# Substitutions in an antibody Fv against a HEAT repeat protein

The target is a HEAT repeat domain-containing protein from Streptomyces rochei.

Target sequence: ERWPDREDAYTTVLDTARNPNTNDDTRDVAVRVLAERWPDREDAYTTVLDTARNPNTNDDTRDVAVQALGEWWSDREDAYTTVLDIARNPNTNDDTRTAAVRALGEQWPDREDTYTTVLDIARNPNAASRGFAMHVLGDRWPDRE

Starting Fv, numbered sequentially along each chain: VH: EVQLQESGPSLVKPSQTLSLTCSVTGDSISRIKISWIRKFPGNKLEYMGYIGRSGNPYYHPSLKSRISITRDTSKNQHYLQLSSVTTEDTATYYCANKPQEYWGEGTLVTVSA VL: DIVLTQSPATLSVTPGDSVSLSCRASQSVRGFLHWYQQKSHESPRLLIKYASMLESGIPSRFSGSGSGTDFTLSINSVETEDFGMYFCQQVRYSPWTFGGGTKLEIK

The predicted pose of the binder on its target:
């Protein structure tokens, strides 16, 4: 019997992902496992969404949550707008912004707002994510400029 | 029980396109994600890419210009195409679910003149 | 790309020995490291996920430890069925990458 297929395993991972006092490495893994194993559970989705939205979430856990939204819930409009808003917000730290740009380019390349957001970052000489945004532009939109 | 099986030609000539199918039983490919991984002679493994739930693919950067991963949910199948192959693409090709708990049996593809 | 360096490349042992296999990452992957076994003519088999989580059906003589850049797969009292290749994989950053492998062989 596999550990991830049990209801008590689900509730343990869910509680771990939700607890901000959980060790950072353990919480990161819990967020990833929650998305991988139970993407069809609504409270798994809202837990990851809330993790990504909370600017007080530590950078590594927030990065994992942003990646998980794109990877497992790219069909959800509020997942898209959450990641888009993170990339656009001037108060977003540089590592979290880079994670958001990566998720946008990988999972939502066909949205016009994705292109314009990545382009704006690539054109900002003060943005720490500028180099990565230029890389994403070349990879995803080689015929535009 | 989820089972995966690769199929396709075992011999491909240089400059041609390698085309493989992954057939899935025991679950729907709309629920599980399928990745492609290859193992070269000499035991080097390379994660090639996957296709997301919305149908957007992710590709290893070194393969991006040559690779296509697609699916047909009505047939419960995933497809790998790799264009312009060389002898360096000789490898055993596997499909696996995204967390790589289930692997296909693998299929050896030899690229030779 | 994150490079994973496995050592030793080959480990020759007698059944009953206890062994440790090393995987070093070129930058921190925190706890996002998996271990696989691959025997001759078989597909890879997931042993350990996320550094230390033993996969269902894997014997308890296997264990994993480490975080960040340094990871260890331990086999307590190697059995004849354990000989084969062992690979680590990081799953923190794209592209996901594998180590070069350690061959566990009979002395």
């Amino acid at each position: 019997e596999r550990w991830p297929d049990r209801e008590d395993a689900y509730t343990t991972v869910l509680d771990t992902a939700r607890n901000p006092n959980t060790n950072d490495d353990t919480r990161d893994v819990a967020v990833r496992v929650l998305a991988e194993r139970w993407p069809d559970r609504e409270d798994a989705y809202t837990t990851v969404l809330d993790t990504a939205r909370n600017p007080n979430t530590n950078d590594d856990t927030r990065d994992v949550a942003v990646q998980a939204l794109g990877e497992w819930w790219s069909d959800r409009e509020d997942a898209y707008t959450t990641v888009l808003d993170i990339a656009r917000n001037p108060n977003t730290n540089d590592d979290t912004r880079t994670a958001a740009v990566r998720a946008l380019g990988e999972q939502w390349p066909d949205r016009e707002d994705t292109y314009t957001t990545v382009l704006d970052i690539a054109r900002n000489p003060n943005a720490a994510s500028r180099g990565f945004a230029m890389h994403v532009l070349g990879d995803r939109w080689p015929d535009r400029e | 029980e989820v089972q995966l099986q690769e199929s396709g030609p075992s011999l491909v000539k240089p400059s041609q396109t390698l085309s493989l199918t992954c057939s899935v039983t025991g679950d729907s490919i709309s629920r599980i994600k399928i990745s492609w991984i290859r193992k070269f002679p000499g035991n080097k493994l390379e994660y090639m890419g996957y296709i997301g739930r919305s149908g957007n693919p992710y590709y290893h950067p070194s393969l991006k210009s040559r690779i296509s991963i697609t699916r047909d949910t009505s047939k419960n199948q995933h497809y790998l195409q790799l264009s312009s192959v060389t002898t360096e693409d000789t490898a055993t090709y596997y499909c696996a679910n995204k967390p790589q708990e289930y692997w296909g049996e693998g299929t050896l593809v030899t690229v030779s003149a | 790309d994150i490079v994973l360096t496995q050592s030793p490349a080959t480990l020759s042992v007698t059944p009953g020995d206890s062994v440790s296999l090393s995987c070093r990452a070129s930058q921190s992957v925190r706890g996002f490291l998996h271990w696989y076994q691959q025997k001759s003519h078989e597909s890879p088999r997931l042993l350990i996920k996320y550094a230390s989580m033993l996969e269902s059906g894997i014997p308890s003589r296997f264990s994993g430890s480490g975080s960040g850049t340094d990871f260890t797969l331990s086999i307590n009292s190697v059995e004849t069925e354990d000989f084969g290749m062992y690979f680590c994989q990081q799953v923190r950053y794209s592209p996901w990458t594998f180590g070069g492998g350690t061959k566990l062989e009979i002395k």

All structures and binding effects described here are computed, not measured.

1. The first design makes light-chain F32K and Y50F. Phe32 lies against target Asp28, Val29, Arg32 and Val64; Tyr50 contacts target Val29, Arg32 and Val33 and hydrogen-bonds to Glu36. Predicted binding is far weaker, and the starting Fv remains the incumbent. The complex cannot be modelled reliably, so the new contacts are unknown. Lost aromatic packing, the missing hydroxyl or both may be responsible.

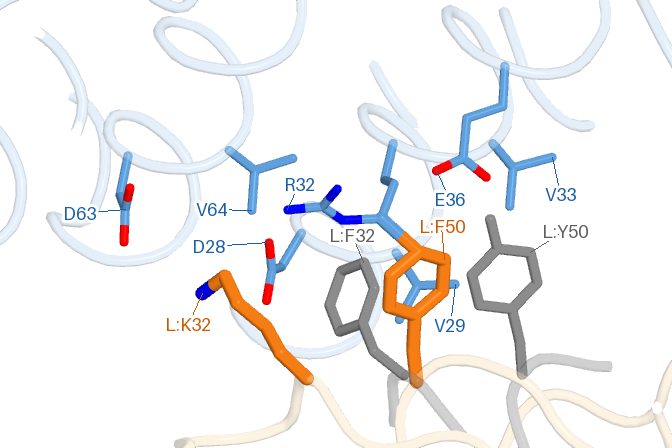
Light-chain F32K and Y50F near target Val29, Arg32 and Glu36, with old side chains gray, new ones orange and target residues blue. These views use one predicted model apiece and draw its polar contacts as dashes; some don't hold up in repeat predictions, and the text doesn't count them.

2. Heavy-chain K98R is paired with light-chain Y93R. Lys98 forms a salt bridge with target Glu71, while Tyr93 only grazes target Asp63. The design scores above the incumbent and replaces it. Arg98 keeps the bridge, and Arg93 takes over from light-chain Arg92 as the partner of Asp63. It also rests against target Arg102, despite their like charges. Better charge pairing is plausible, but neither substitution is tested alone.

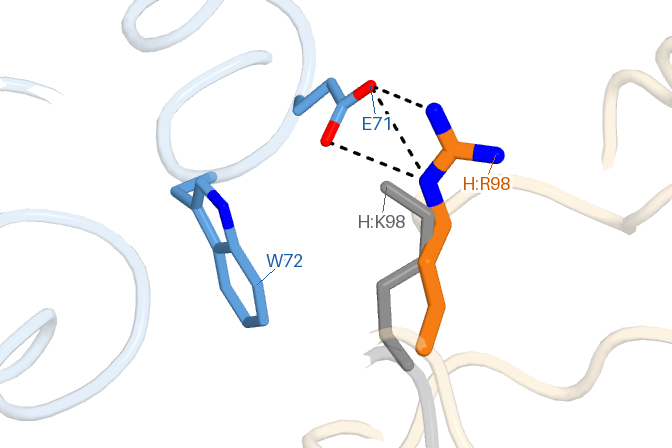
Heavy-chain K98R beside target Glu71 and Trp72.

3. Light-chain S94N changes a serine that scarcely reaches target Glu106. This design is predicted to bind better and becomes the incumbent. Asn94 hydrogen-bonds to Glu106, probably because its longer side chain brings a donor within reach of the carboxylate.

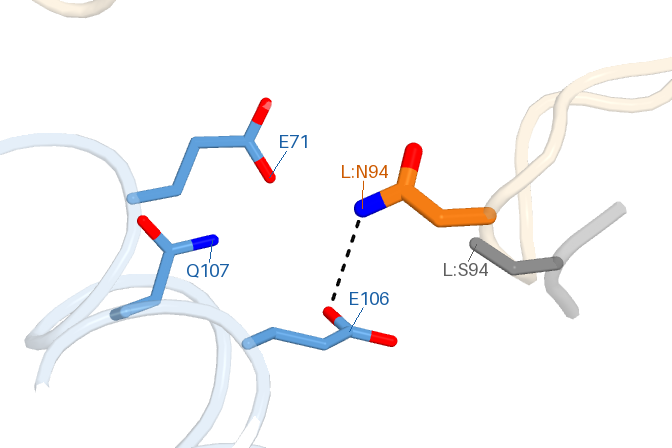
Light-chain S94N with target Glu71, Glu106 and Gln107.

4. Heavy-chain K33I and Q100G accompany light-chain G31L. Lys33 makes a salt bridge and a backbone hydrogen bond with target Glu71 and touches Trp72. Gln100 has no persistent contact, and Gly31 brushes target Val29. The calculation favors the design, and all three substitutions carry forward. Ile33 packs against target Glu71 and Trp72, and Leu31 against target Asp25 and Val29. Heavy-chain Arg53 gains hydrogen bonds to the target backbone. Added nonpolar packing may outweigh the lost salt bridge, though the credit cannot be divided.

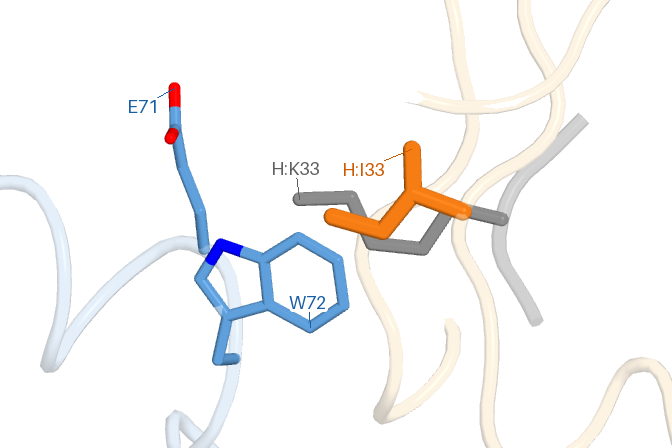
Heavy-chain K33I beside target Glu71 and Trp72.

5. This design combines heavy-chain R53Y and light-chain L31N. Arg53 rests on target Pro39 and Trp72 and hydrogen-bonds to the backbone of Glu71 and Trp72; Leu31 covers target Asp25 and Val29. The result scores below the incumbent. Tyr53 contacts target Trp72 and Asp75 without the backbone bonds, and Asn31 makes only glancing contact. Either loss could explain the decline.

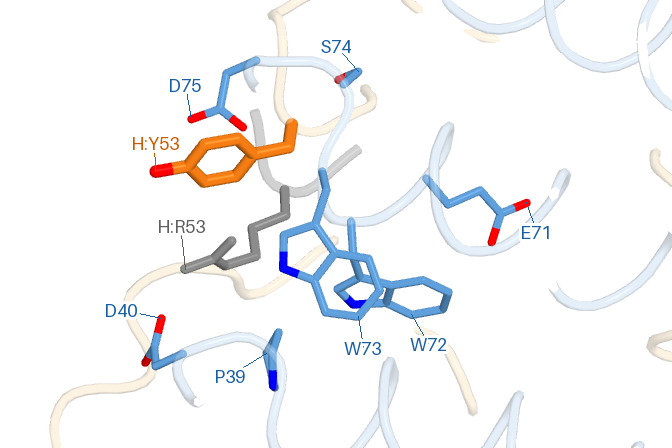
Heavy-chain R53Y with target Pro39, Glu71, Trp72 and Asp75.

6. Light-chain N94R replaces the asparagine that hydrogen-bonds to target Glu106. Predicted binding is weaker, so Asn94 stays. Arg94 forms salt bridges with target Glu71 and Glu106 but approaches Arg102, and heavy-chain Tyr50 loses its bond to target Gln107. Repulsion and crowding may cost more than the bridges supply.

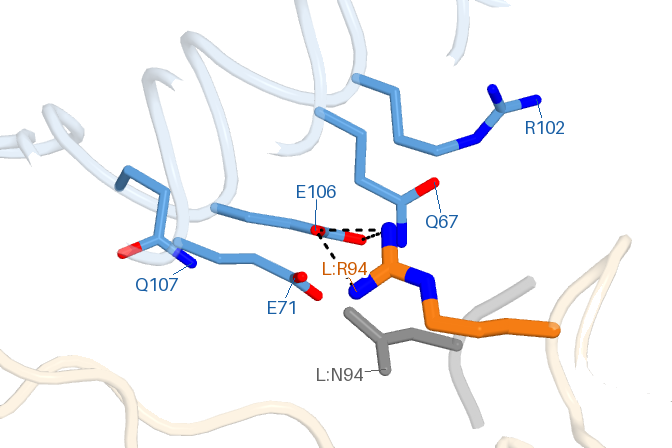
Light-chain N94R among target Glu71, Arg102 and Glu106.

7. Heavy-chain R53Y, N56Y and P57T are made together. Arg53 holds the target backbone at Glu71 and Trp72, Asn56 hydrogen-bonds to target Gly70, Ser74 and Gln107, and Pro57 skims target Glu106. The design is inferior by the score and is set aside. Tyr53 lies against target Asp75 and Tyr56 against target Gln107 and Pro109, while Thr57 remains peripheral. The rings' packing apparently does not repay the lost contacts, although no single substitution can be blamed.

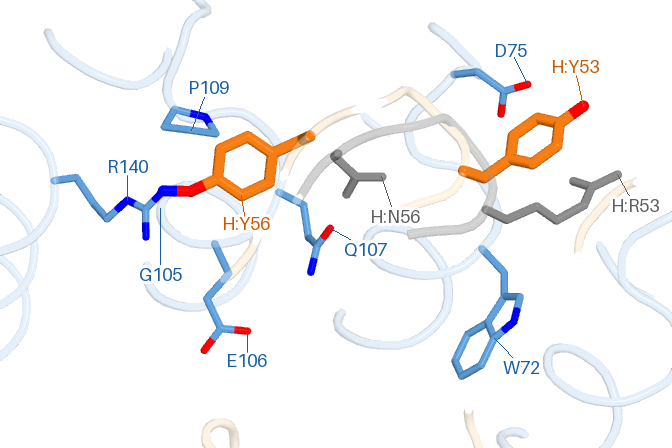
Heavy-chain N56Y and R53Y with target Trp72, Asp75, Gln107 and Pro109.

8. Heavy-chain N56E alone changes the asparagine bonded to target Gly70, Ser74 and Gln107. Predicted binding is about the same, and the incumbent stands. Glu56 contacts target Gln107 and Pro109 and pairs with Arg140, but sits near Asp110. The new salt bridge may roughly offset the lost hydrogen bonds and the acidic neighbor.

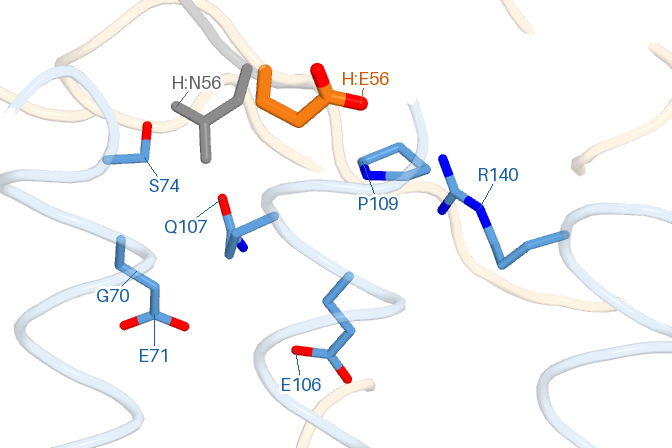
Heavy-chain N56E with target Ser74, Gln107, Pro109 and Arg140.

9. Heavy-chain Y58F is joined by light-chain R93P. Tyr58 leans on target Glu106, while Arg93 pairs with target Asp63 and touches Arg102. The calculation disfavors the design, and neither substitution is kept. Phe58 preserves its packing, whereas Pro93 has no lasting contact. The lost salt bridge, perhaps with proline's constraint on the loop, is the likelier cause.

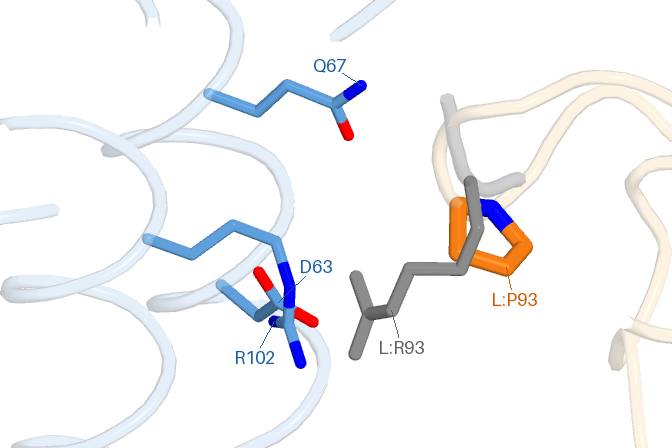
Light-chain R93P near target Asp63, Gln67 and Arg102.

10. The substitutions here are heavy-chain S54R and light-chain V91F. Ser54 fits against target Ser74 and Asp75, hydrogen-bonding to the latter's side chain and backbone; the Val91 backbone bonds to target Arg32. The design is predicted to bind worse than the incumbent. Arg54 reaches target Gln107, Trp108 and Asp110 but lacks the Asp75 bonds, and Phe91 adds packing against Arg32. Heavy-chain Ile33 and Tyr50 lose contacts with target Glu71, suggesting that the added bulk disturbs the fit there.

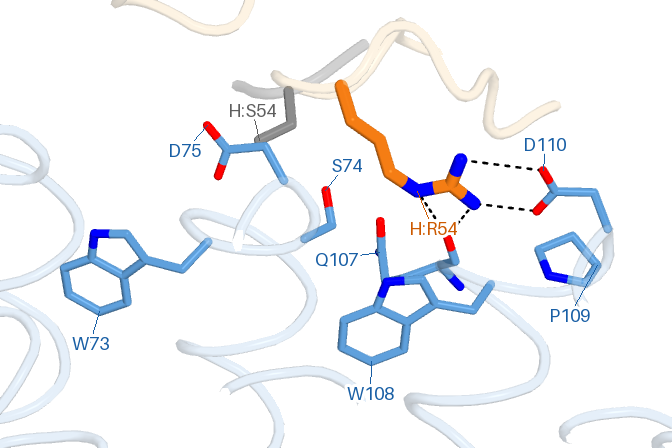
Heavy-chain S54R with target Asp75, Gln107, Trp108 and Asp110.

11. Heavy-chain R53F and S54Y come with light-chain S56M. Arg53 engages target Pro39, Glu71 and Trp72, Ser54 bonds to target Asp75, and Ser56 has no stable partner. This combination scores below the incumbent. Both new rings contact target Trp72, and Met56 meets target Trp3. The backbone bond to Glu71 survives, but the hydrogen bonds to Trp72 and Asp75 disappear, which may outweigh the added packing.

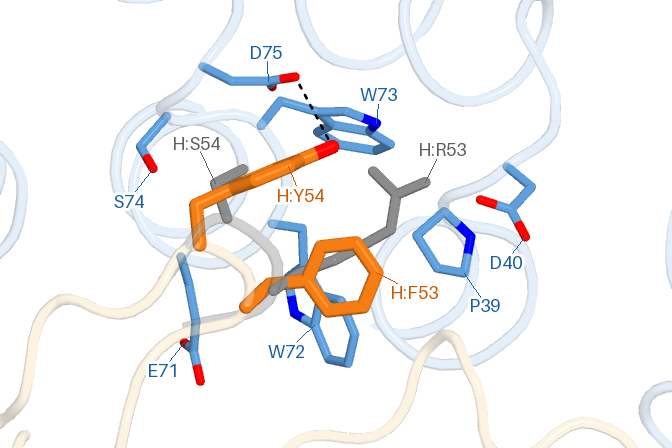
Heavy-chain S54Y and R53F with target Glu71, Trp72, Trp73 and Asp75.

12. Heavy-chain Y50F removes the hydroxyl from a tyrosine that hydrogen-bonds to target Glu71 and Gln107 and lies against Glu71. The design scores about level with the incumbent, which is retained. Phe50 keeps only the packing. The hydroxyl thus seems to add little, perhaps because its bonds merely replace bonds to water.

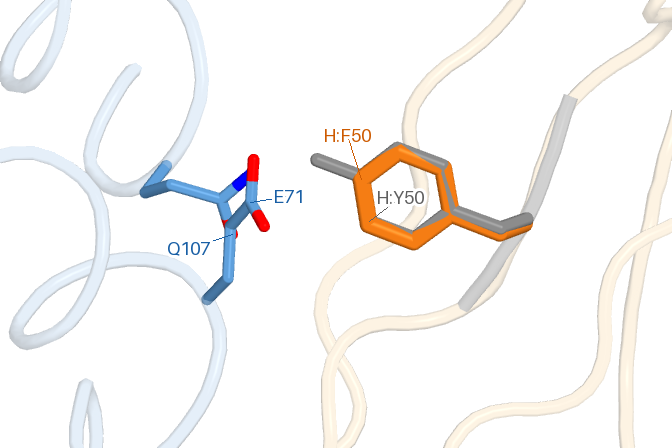
Heavy-chain Y50F beside target Glu71 and Gln107.

13. Heavy-chain S54L is combined with light-chain L31G and R93S. Ser54 bonds to target Asp75, Leu31 covers target Asp25 and Val29, and Arg93 pairs with target Asp63. Predicted binding is far weaker, and the incumbent remains. Leu54 keeps the packing without the hydrogen bonds, Gly31 hardly reaches Val29, and Ser93 makes no sustained contact. Simultaneous losses at separate patches probably account for the size of the drop.

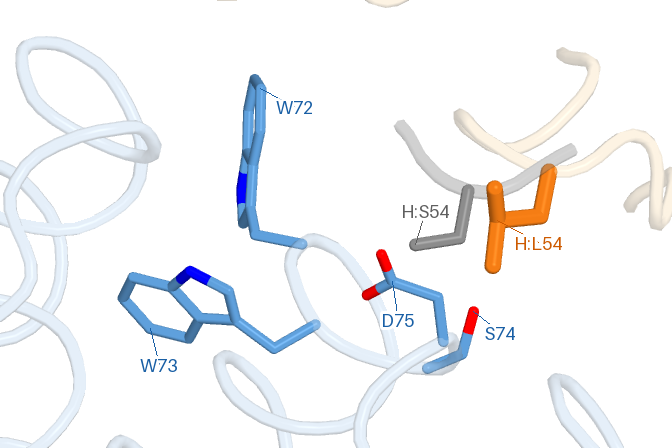
Heavy-chain S54L near target Ser74 and Asp75.

14. Heavy-chain S54K alone replaces the serine that touches target Ser74 and bonds to Asp75. The calculation shows no clear preference, so Ser54 stays. Lys54 lies along target Trp73 and Asp75 and forms a salt bridge with the latter. One polar interaction with this carboxylate appears to substitute for another.

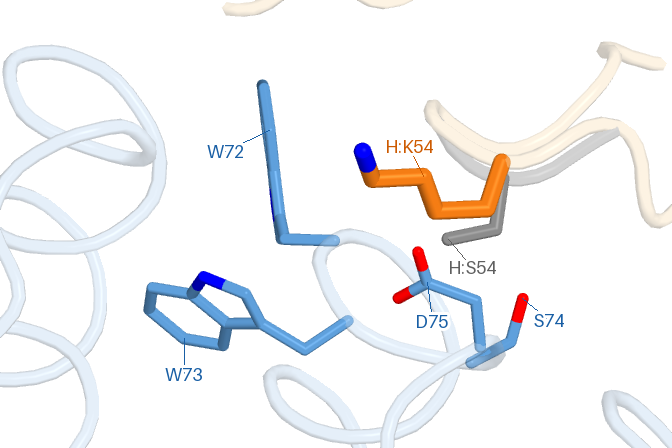
Heavy-chain S54K near target Trp73 and Asp75.

15. Heavy-chain S54K now accompanies light-chain R30K and R92I. Ser54 bonds to target Asp75, Arg30 forms salt bridges with target Asp25, Asp28 and Asp60, and Arg92 also pairs with Asp60. Predicted binding is essentially unchanged, and the incumbent is kept. Lys54 again pairs with Asp75, Lys30 preserves the arginine's bridges, and Ile92 only grazes target Arg32. The Arg92 bridge may be dispensable while Lys30 still serves Asp60.

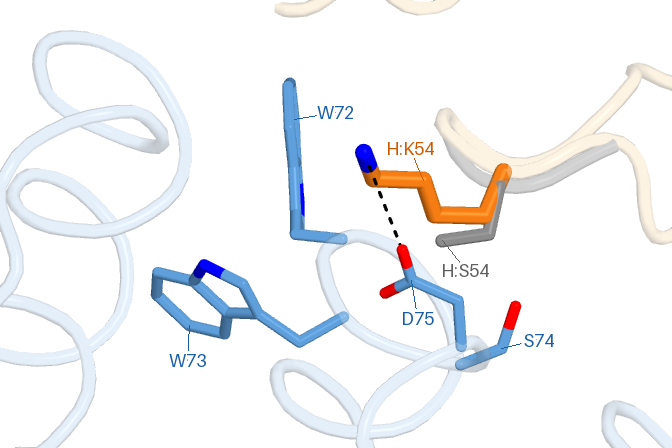
Heavy-chain S54K with target Trp72, Trp73, Ser74 and Asp75.

The best overall is design 4, which is predicted to bind far better than the starting Fv and has a confidently modelled interface. It carries heavy-chain K33I, K98R and Q100G and light-chain G31L, Y93R and S94N.

Final sequence: VH: EVQLQESGPSLVKPSQTLSLTCSVTGDSISRIIISWIRKFPGNKLEYMGYIGRSGNPYYHPSLKSRISITRDTSKNQHYLQLSSVTTEDTATYYCANRPGEYWGEGTLVTVSA VL: DIVLTQSPATLSVTPGDSVSLSCRASQSVRLFLHWYQQKSHESPRLLIKYASMLESGIPSRFSGSGSGTDFTLSINSVETEDFGMYFCQQVRRNPWTFGGGTKLEIK

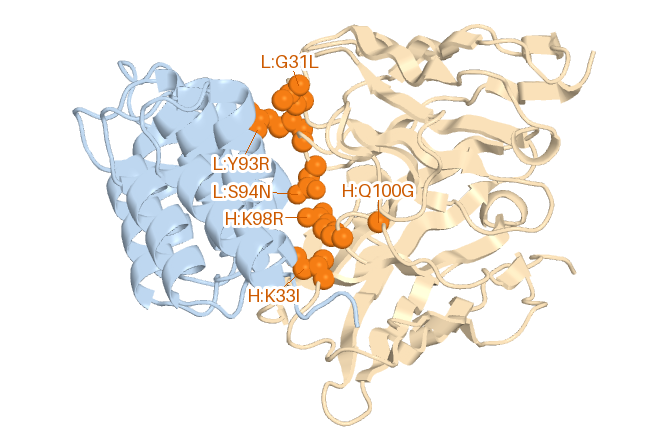
The final complex, with the target pale blue, the binder pale orange and side chains that differ from the start as orange spheres.

The predictions favor a binder that meets this target's acidic residues with positive charges or hydrogen-bond donors and covers its nonpolar patches. On the light chain, that means Leu31, Phe32 and Tyr50 around target Val29 and Arg32, arginine or lysine at position 30 for the aspartate cluster, and Arg93 for target Asp63. The clearest evidence concerns light-chain position 94, where asparagine facing target Glu106 scores above both serine and arginine.

On the heavy chain, the favored arrangement surrounds target Glu71 and Trp72 with Ile33, Arg53, Arg98 and an aromatic ring at position 50. Serine or lysine at position 54 suits target Asp75, and position 56 accepts asparagine or glutamate.

The predictions argue against arginine at light-chain position 94, despite its extra salt bridges. They also disfavor designs that place aromatics at heavy-chain position 53, strip the contacts from light-chain positions 31 or 93, or combine light-chain F32K and Y50F, although these cautions rest on substitutions made in combination.